# Varying a minibinder against carbon monoxide dehydrogenase subunit G

The target is carbon monoxide dehydrogenase subunit G from the Terrabacteria group, or possibly one domain of it: MQLSGSHTLNATREQVWAALQDPAVLARCVPGVKDLSPDGPDRFRGSVDFQVGPVKGTYQGFLTMRNATPPESMTLDLEAKAPVGIIRATGVMQLQQQGNATVLTWTGSPQLSGMLATLGARLLPSVAQQMAGKFFSKLEVEAQRKPGGVTV

The starting design is a 65-residue helical minibinder: NNKGVTDEEGKKMARVMFIIQYAKDNGIKLSEKTKKKIKKFMRKVFKKNGVSKEEIEEIIRKAFS

Computed backbone of the complex, before any changes:
Amino acid sequence: MQLSGSHTLNATREQVWAALQDPAVLARCVPGVKDLSPDGPDRFRGSVDFQVGPVKGTYQGFLTMRNATPPESMTLDLEAKAPVGIIRATGVMQLQQQGNATVLTWTGSPQLSGMLATLGARLLPSVAQQMAGKFFSKLEVEAQRKPGGVTV
Amino acid sequence: NNKGVTDEEGKKMARVMFIIQYAKDNGIKLSEKTKKKIKKFMRKVFKKNGVSKEEIEEIIRKAFS
């Protein structure tokens, strides 16, 4: 199913874009990820301590960056693999400058397979929205540290 | 989000769901005692997670179907 959201980040679009291009920043923003290591062109892997509803586990995580139109839009493909199942998501992000801030809009299409799929469509939207909220809150802080902006 | 669900409960839930999947994939029949224990645990943890009774029973039904 497709989910969406909008966040106003107190950082310039240049700063937000720079943060999104930095794998170390992304590793700090994604809940449960410690580090990302290269796994091919524009592709990274790492361990993710992840939770879907009341199900907790350690997943092998993959991140692919594609379709970048700097500094305006990009796509992230996420995958998490565990014995209990696979979580896949594609997220499209678009950035618009608004004064000294950035309006970030995103659309995402998460999918569950294996025993995780029994959790059903009812749990997935709330988990996805919660994770997006955490990600973008941290992204704002990280972006504020990038050159070219206003620090409050 | 999961203030009532402990880290250990969440990890056990993952193991429980893996056991159900493994049994299905390998044609292993879980004993009725084992199924009852699993269902009781699932109800407890999903309730703590804020899932409605109707949704909990549907999740359990799908998991054991």

The site on the target has three parts. A strand and its adjoining loop carry Gln51, Gly53, Pro54, Val55, Lys56, Gly57, Thr58 and Tyr59. A second segment contributes Ala82, Pro83 and Val84, and a mostly helical stretch supplies Gly114, Met115, Thr118, Leu119, Arg122 and Leu123.

All structures and binding effects here are computed, not measured. Each step makes one mutation in the running best, beginning with the starting design, which cannot be placed on the target with confidence.

## Step 1: M17F

Engineered into the running best, the M17F mutation roughly preserves predicted binding. Phe17, in the binder's first helix, rests against the target's Val55, Val84, Met115 and Leu119. An aromatic ring is a reasonable match for these nonpolar side chains, but plausible contacts do not guarantee a gain. Met17 stays.

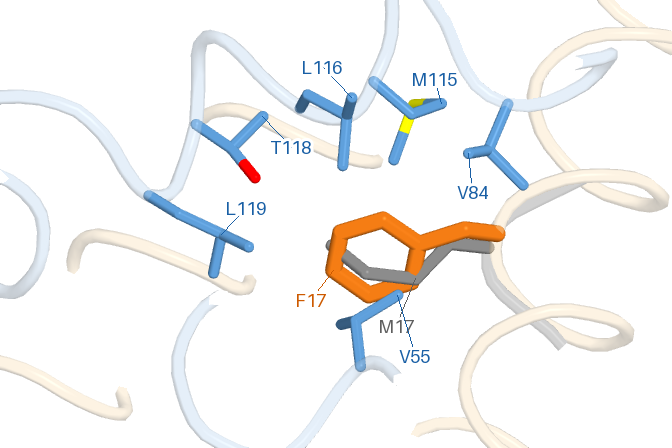
M17F, with the old side chain in gray, the new one in orange, and target residues including Val55, Val84, Met115 and Leu119 in blue. Here and below, any dashes link polar atoms that lie close in one sampled model; the description keeps to bonds found in a majority of the models.

## Step 2: M17W

Modelled binding for M17W is worse than that of the running best. Neither version has a reliable placement, so contacts cannot explain the drop. Tryptophan's double ring may be too bulky for a position that tolerates phenylalanine, and the mutation is dropped.

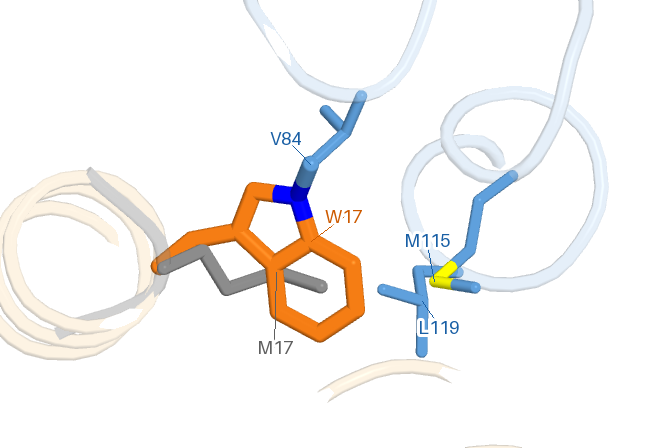
M17W near target Val84, Met115 and Leu119, with the old binder superimposed on the new pose.

## Step 3: N2Q

The N2Q substitution is about neutral for predicted affinity. Glutamine keeps the amide of Asn2 on a side chain one carbon longer, and it touches the target's Gln51. A contact made from the binder's terminal loop may be too mobile to add much. Asn2 is retained.

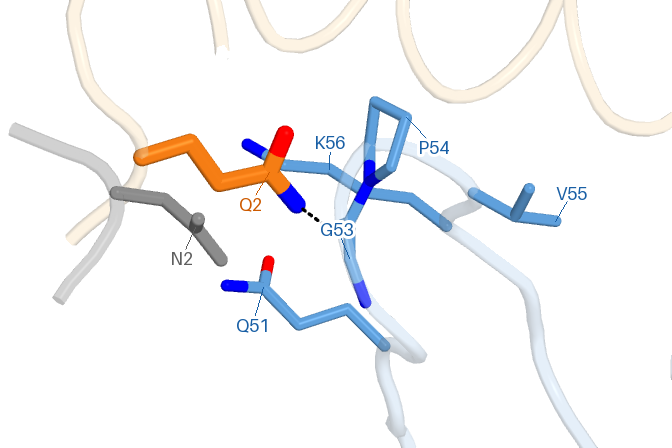
N2Q with target Gln51 and the stretch from Gly53 to Lys56.

## Step 4: G10P

G10P is expected to weaken binding. Gly10 lies in the binder's first helix, and there is no trustworthy pose before or after the change. Proline lacks the backbone NH that helical hydrogen bonds require, so a distorted helix is one possible cause. Gly10 stays.

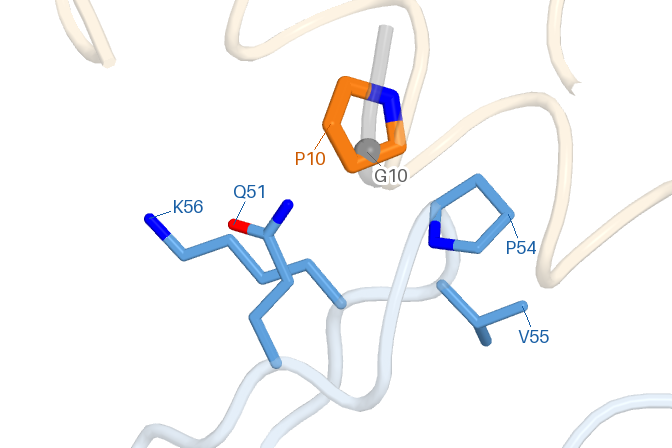
G10P beside target Gln51, Pro54, Val55 and Lys56.

## Step 5: I20W

As a variant of the running best, I20W is predicted to be a weaker binder. It replaces a branched aliphatic side chain in the first helix with a much larger aromatic one. Crowding is conceivable, but the complex is too uncertain to show it. The binder keeps Ile20.

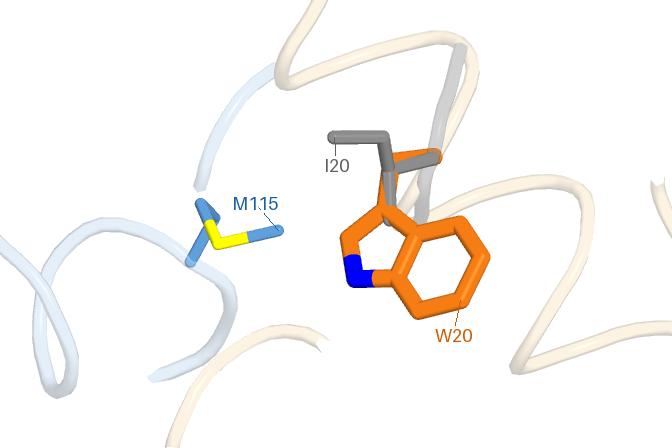
I20W and the target's Met115.

## Step 6: D7F

The predicted effect of D7F is that binding gets weaker. Again, there are no dependable contacts to compare. Aspartate generally suits the beginning of a helix, where the binder's Asp7 sits, and it can pair with a positive charge such as the target's Lys56. Phenylalanine may forfeit both benefits, and it is not kept.

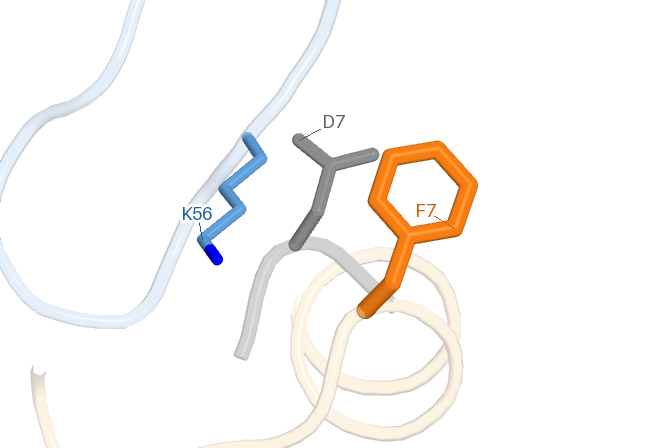
D7F and the target's Lys56.

## Step 7: M17L

Introduced into the running best, M17L leaves computed binding about where it was. Leucine is hydrophobic and close to methionine in volume, which may be why little changes at this first-helix position. The binder's placement remains unresolved, and Met17 stays.

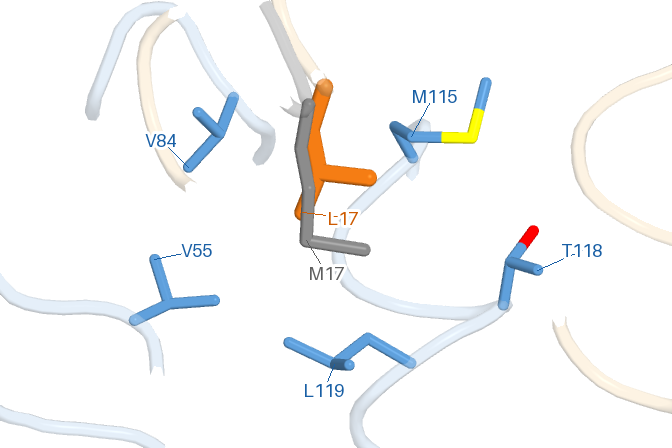
M17L with target Val55, Val84, Met115, Thr118 and Leu119.

## Step 8: K11E

Predicted binding for K11E is about equal to that of the running best. Reversing this charge in the binder's first helix could in principle attract the target's Lys56. However, Glu11 only grazes that lysine and forms no salt bridge, which may explain the lack of benefit. The starting design is still the running best.

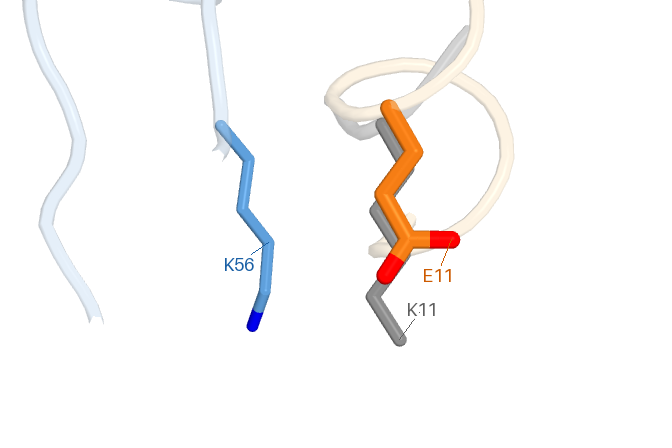
K11E and the target's Lys56.

## Step 9: N49Y

The N49Y substitution greatly enhances predicted affinity. With Asn49 the binder has no well-defined pose, whereas Tyr49, in its second helix, lies against the target's Gly53 and Pro54. Aromatic rings pack well on proline and on the exposed backbone of glycine, so tyrosine probably anchors this loop in a way that a small amide cannot. N49Y becomes the running best.

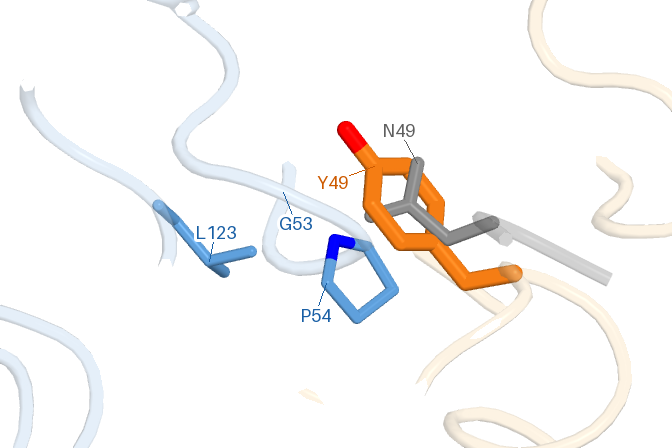
N49Y with target Gly53, Pro54 and Leu123.

## Step 10: F18S

F18S is expected to improve binding. Phe18, in the first helix, contacts the target's Pro83. Ser18 keeps that contact and adds a hydrogen bond to the backbone of the target's Val84. Elsewhere, the binder's Lys11, Gln21 and Lys24 now reach the target's Lys56, Gly114 and Met115, respectively.

The smaller side chain may let the helix settle closer while its hydroxyl satisfies a polar backbone group. F18S is carried forward with N49Y.

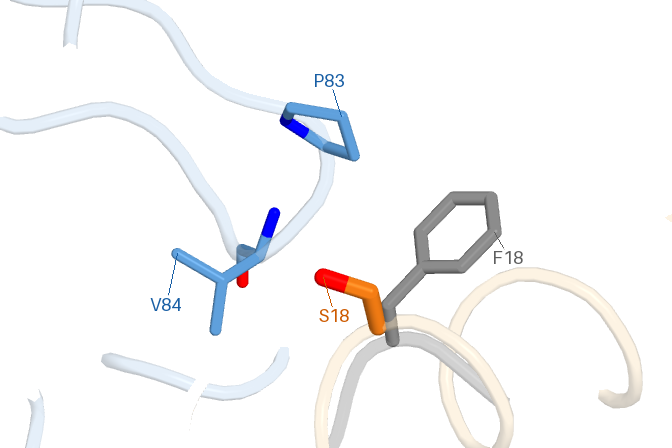
F18S beside target Pro83 and Val84.

## Step 11: E55P

Compared with the running best, E55P is modelled as a far weaker binder. Glu55, in the binder's third helix, forms a salt bridge with the target's Arg122. Pro55 still touches the arginine but has no charge to offer it, and the binder's Lys11 loses contact with the target's Lys56. The missing ion pair is a likely cause, perhaps compounded by proline's effect on the helix. Glu55 stays.

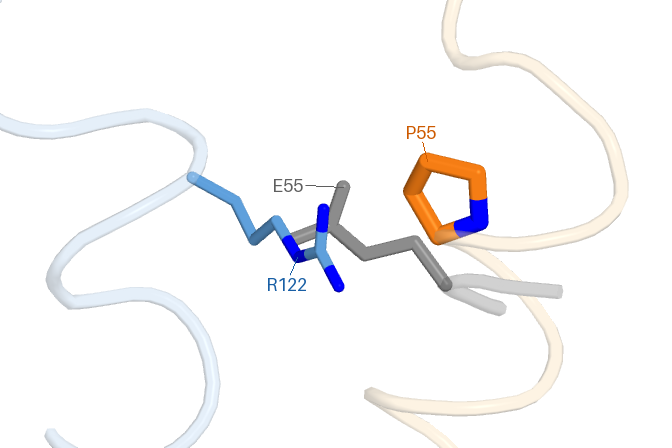
E55P and the target's Arg122.

## Step 12: F46Y

The expected effect of F46Y is that binding gets much weaker. From the second helix, both rings contact the target's Pro54 and Leu119. With tyrosine, however, the binder's Lys11, Met17 and Lys24 lose their respective contacts with the target's Lys56, Val55 and Met115. The added hydroxyl may fit poorly in these nonpolar surroundings and shift the whole binder. Phe46 is retained.

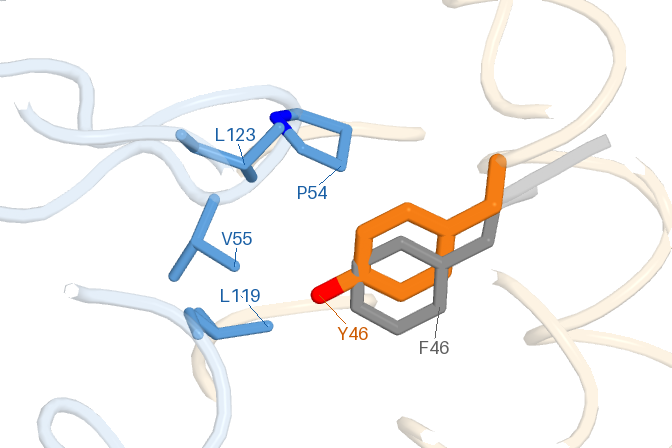
F46Y among target Pro54, Val55, Leu119 and Leu123.

## Step 13: M17E

Built into the running best, the M17E mutation sharply loosens predicted binding. Met17 sits against the target's Val55 and Met115, while the Glu17 variant can no longer be placed reliably. Burying a carboxylate among hydrophobic side chains strips it of water without giving it a partner, which probably accounts for the loss. The mutation is discarded.

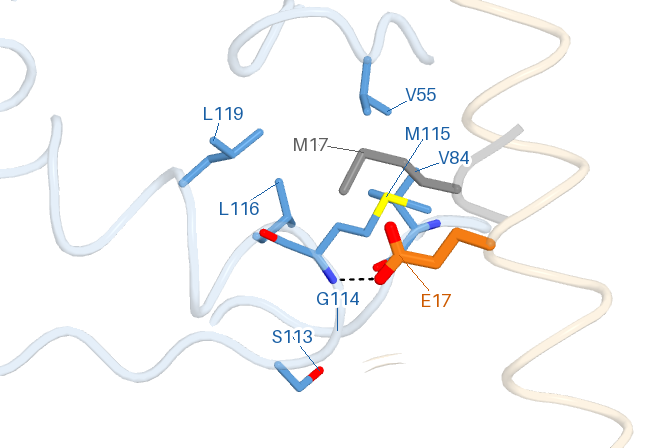
M17E with target residues including Val55, Val84, Met115 and Leu119.

## Step 14: M17L

Computed binding for M17L is worse than that of the running best, which now carries F18S+N49Y. Leu17 keeps methionine's contacts with the target's Val55 and Met115 and adds Val84, but the binder's Ile59 parts from the target's Leu119.

The same mutation is about neutral in step 7. One reading is that leucine's branched shape matters only once the binder is firmly seated, where flexible methionine adapts more easily. Met17 stays.

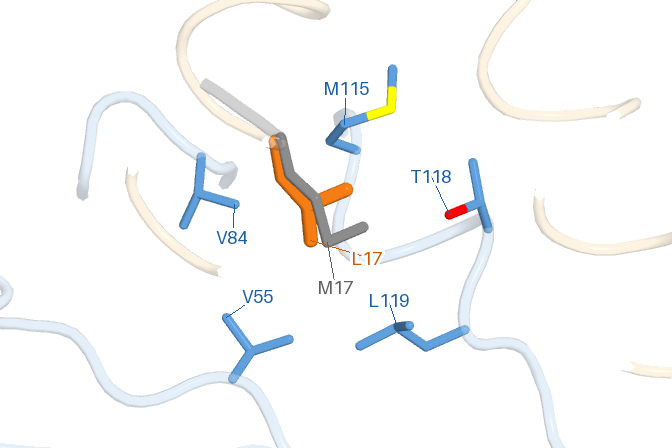
M17L among target Val55, Val84, Met115, Thr118 and Leu119.

## Step 15: A14F

The A14F substitution enhances predicted affinity. Ala14, in the first helix, only brushes the target's Val55, Lys56 and Val84. Phe14 packs against all three and extends to Gly57, Tyr59 and Ala82, apparently filling space that a methyl group leaves empty.

The binder's Ala63 also gains a contact with the target's Met115, while Lys11 gives up its contact with the target's Lys56. A14F joins the running best.

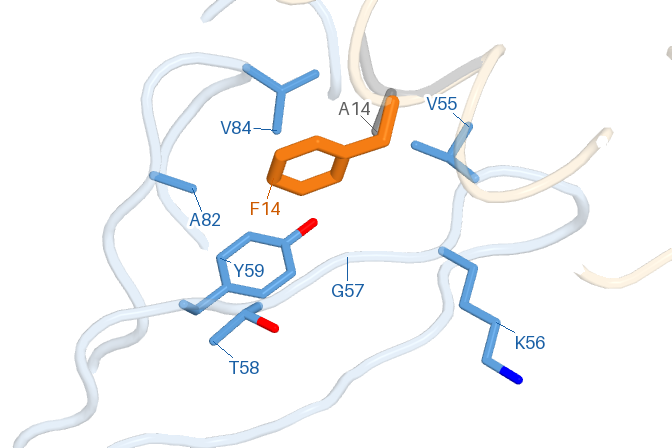
A14F with target Val55 through Tyr59, Ala82 and Val84.

## Step 16: K24R

K24R is expected to leave binding much as it is. Lys24, in the first helix, makes only glancing contact with the target's Met115. Arg24 keeps the positive charge and lies more fully against that methionine, but the binder's Ala63 loses its own contact there. The two changes may offset each other, and Lys24 is kept.

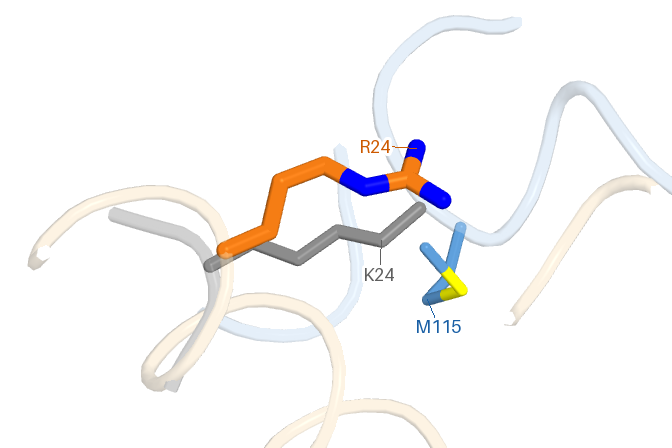
K24R and the target's Met115.

## The resulting design

The best design overall is A14F+F18S+N49Y: NNKGVTDEEGKKMFRVMSIIQYAKDNGIKLSEKTKKKIKKFMRKVFKKYGVSKEEIEEIIRKAFS

It is predicted to bind far better than the starting design, and its interface is modelled with confidence.

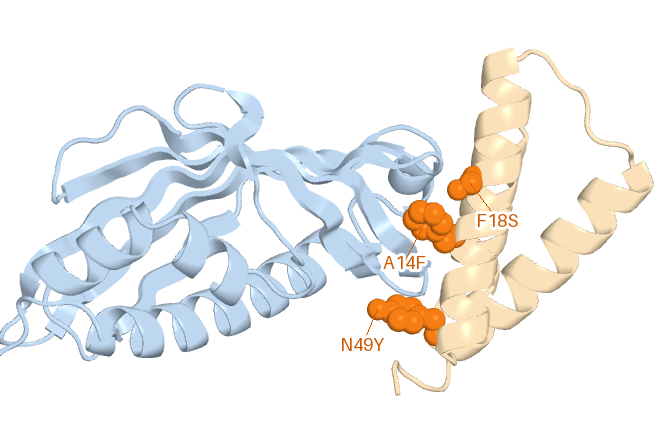
The whole final complex, with the target in pale blue, the binder in pale orange and the side chains changed by A14F+F18S+N49Y as orange spheres.

## What this target wants from a binder

The predictions favor aromatic rings at three binder positions. Tyr49, which brings the largest gain, covers the target's Gly53, Pro54 and Leu123. Phe46 meets the target's Pro54 and Leu119, and Phe14 spans the space from the target's Val55 strand to Ala82 and Val84. Position 17 favors a moderately sized hydrophobic side chain against the target's Val55, Met115 and Leu119, and no replacement tried there improves on methionine.

Around this core, the predictions favor polar residues with definite partners. The binder's small Ser18 hydrogen-bonds to the target backbone at Val84, and Gln21 does so at Met115. The acidic Asp7 and Glu55 form salt bridges with the target's Lys56 and Arg122, while the binder's Gly10 pairs backbone to backbone with that same lysine.

The changes to avoid are those that weaken modelled binding. The costliest are a negative charge at binder position 17, an added hydroxyl on Phe46 and proline in place of Glu55. The predictions also disfavor leucine at 17 once the binder is seated and, in the starting design, phenylalanine at 7, proline at 10 and tryptophan at 17 or 20.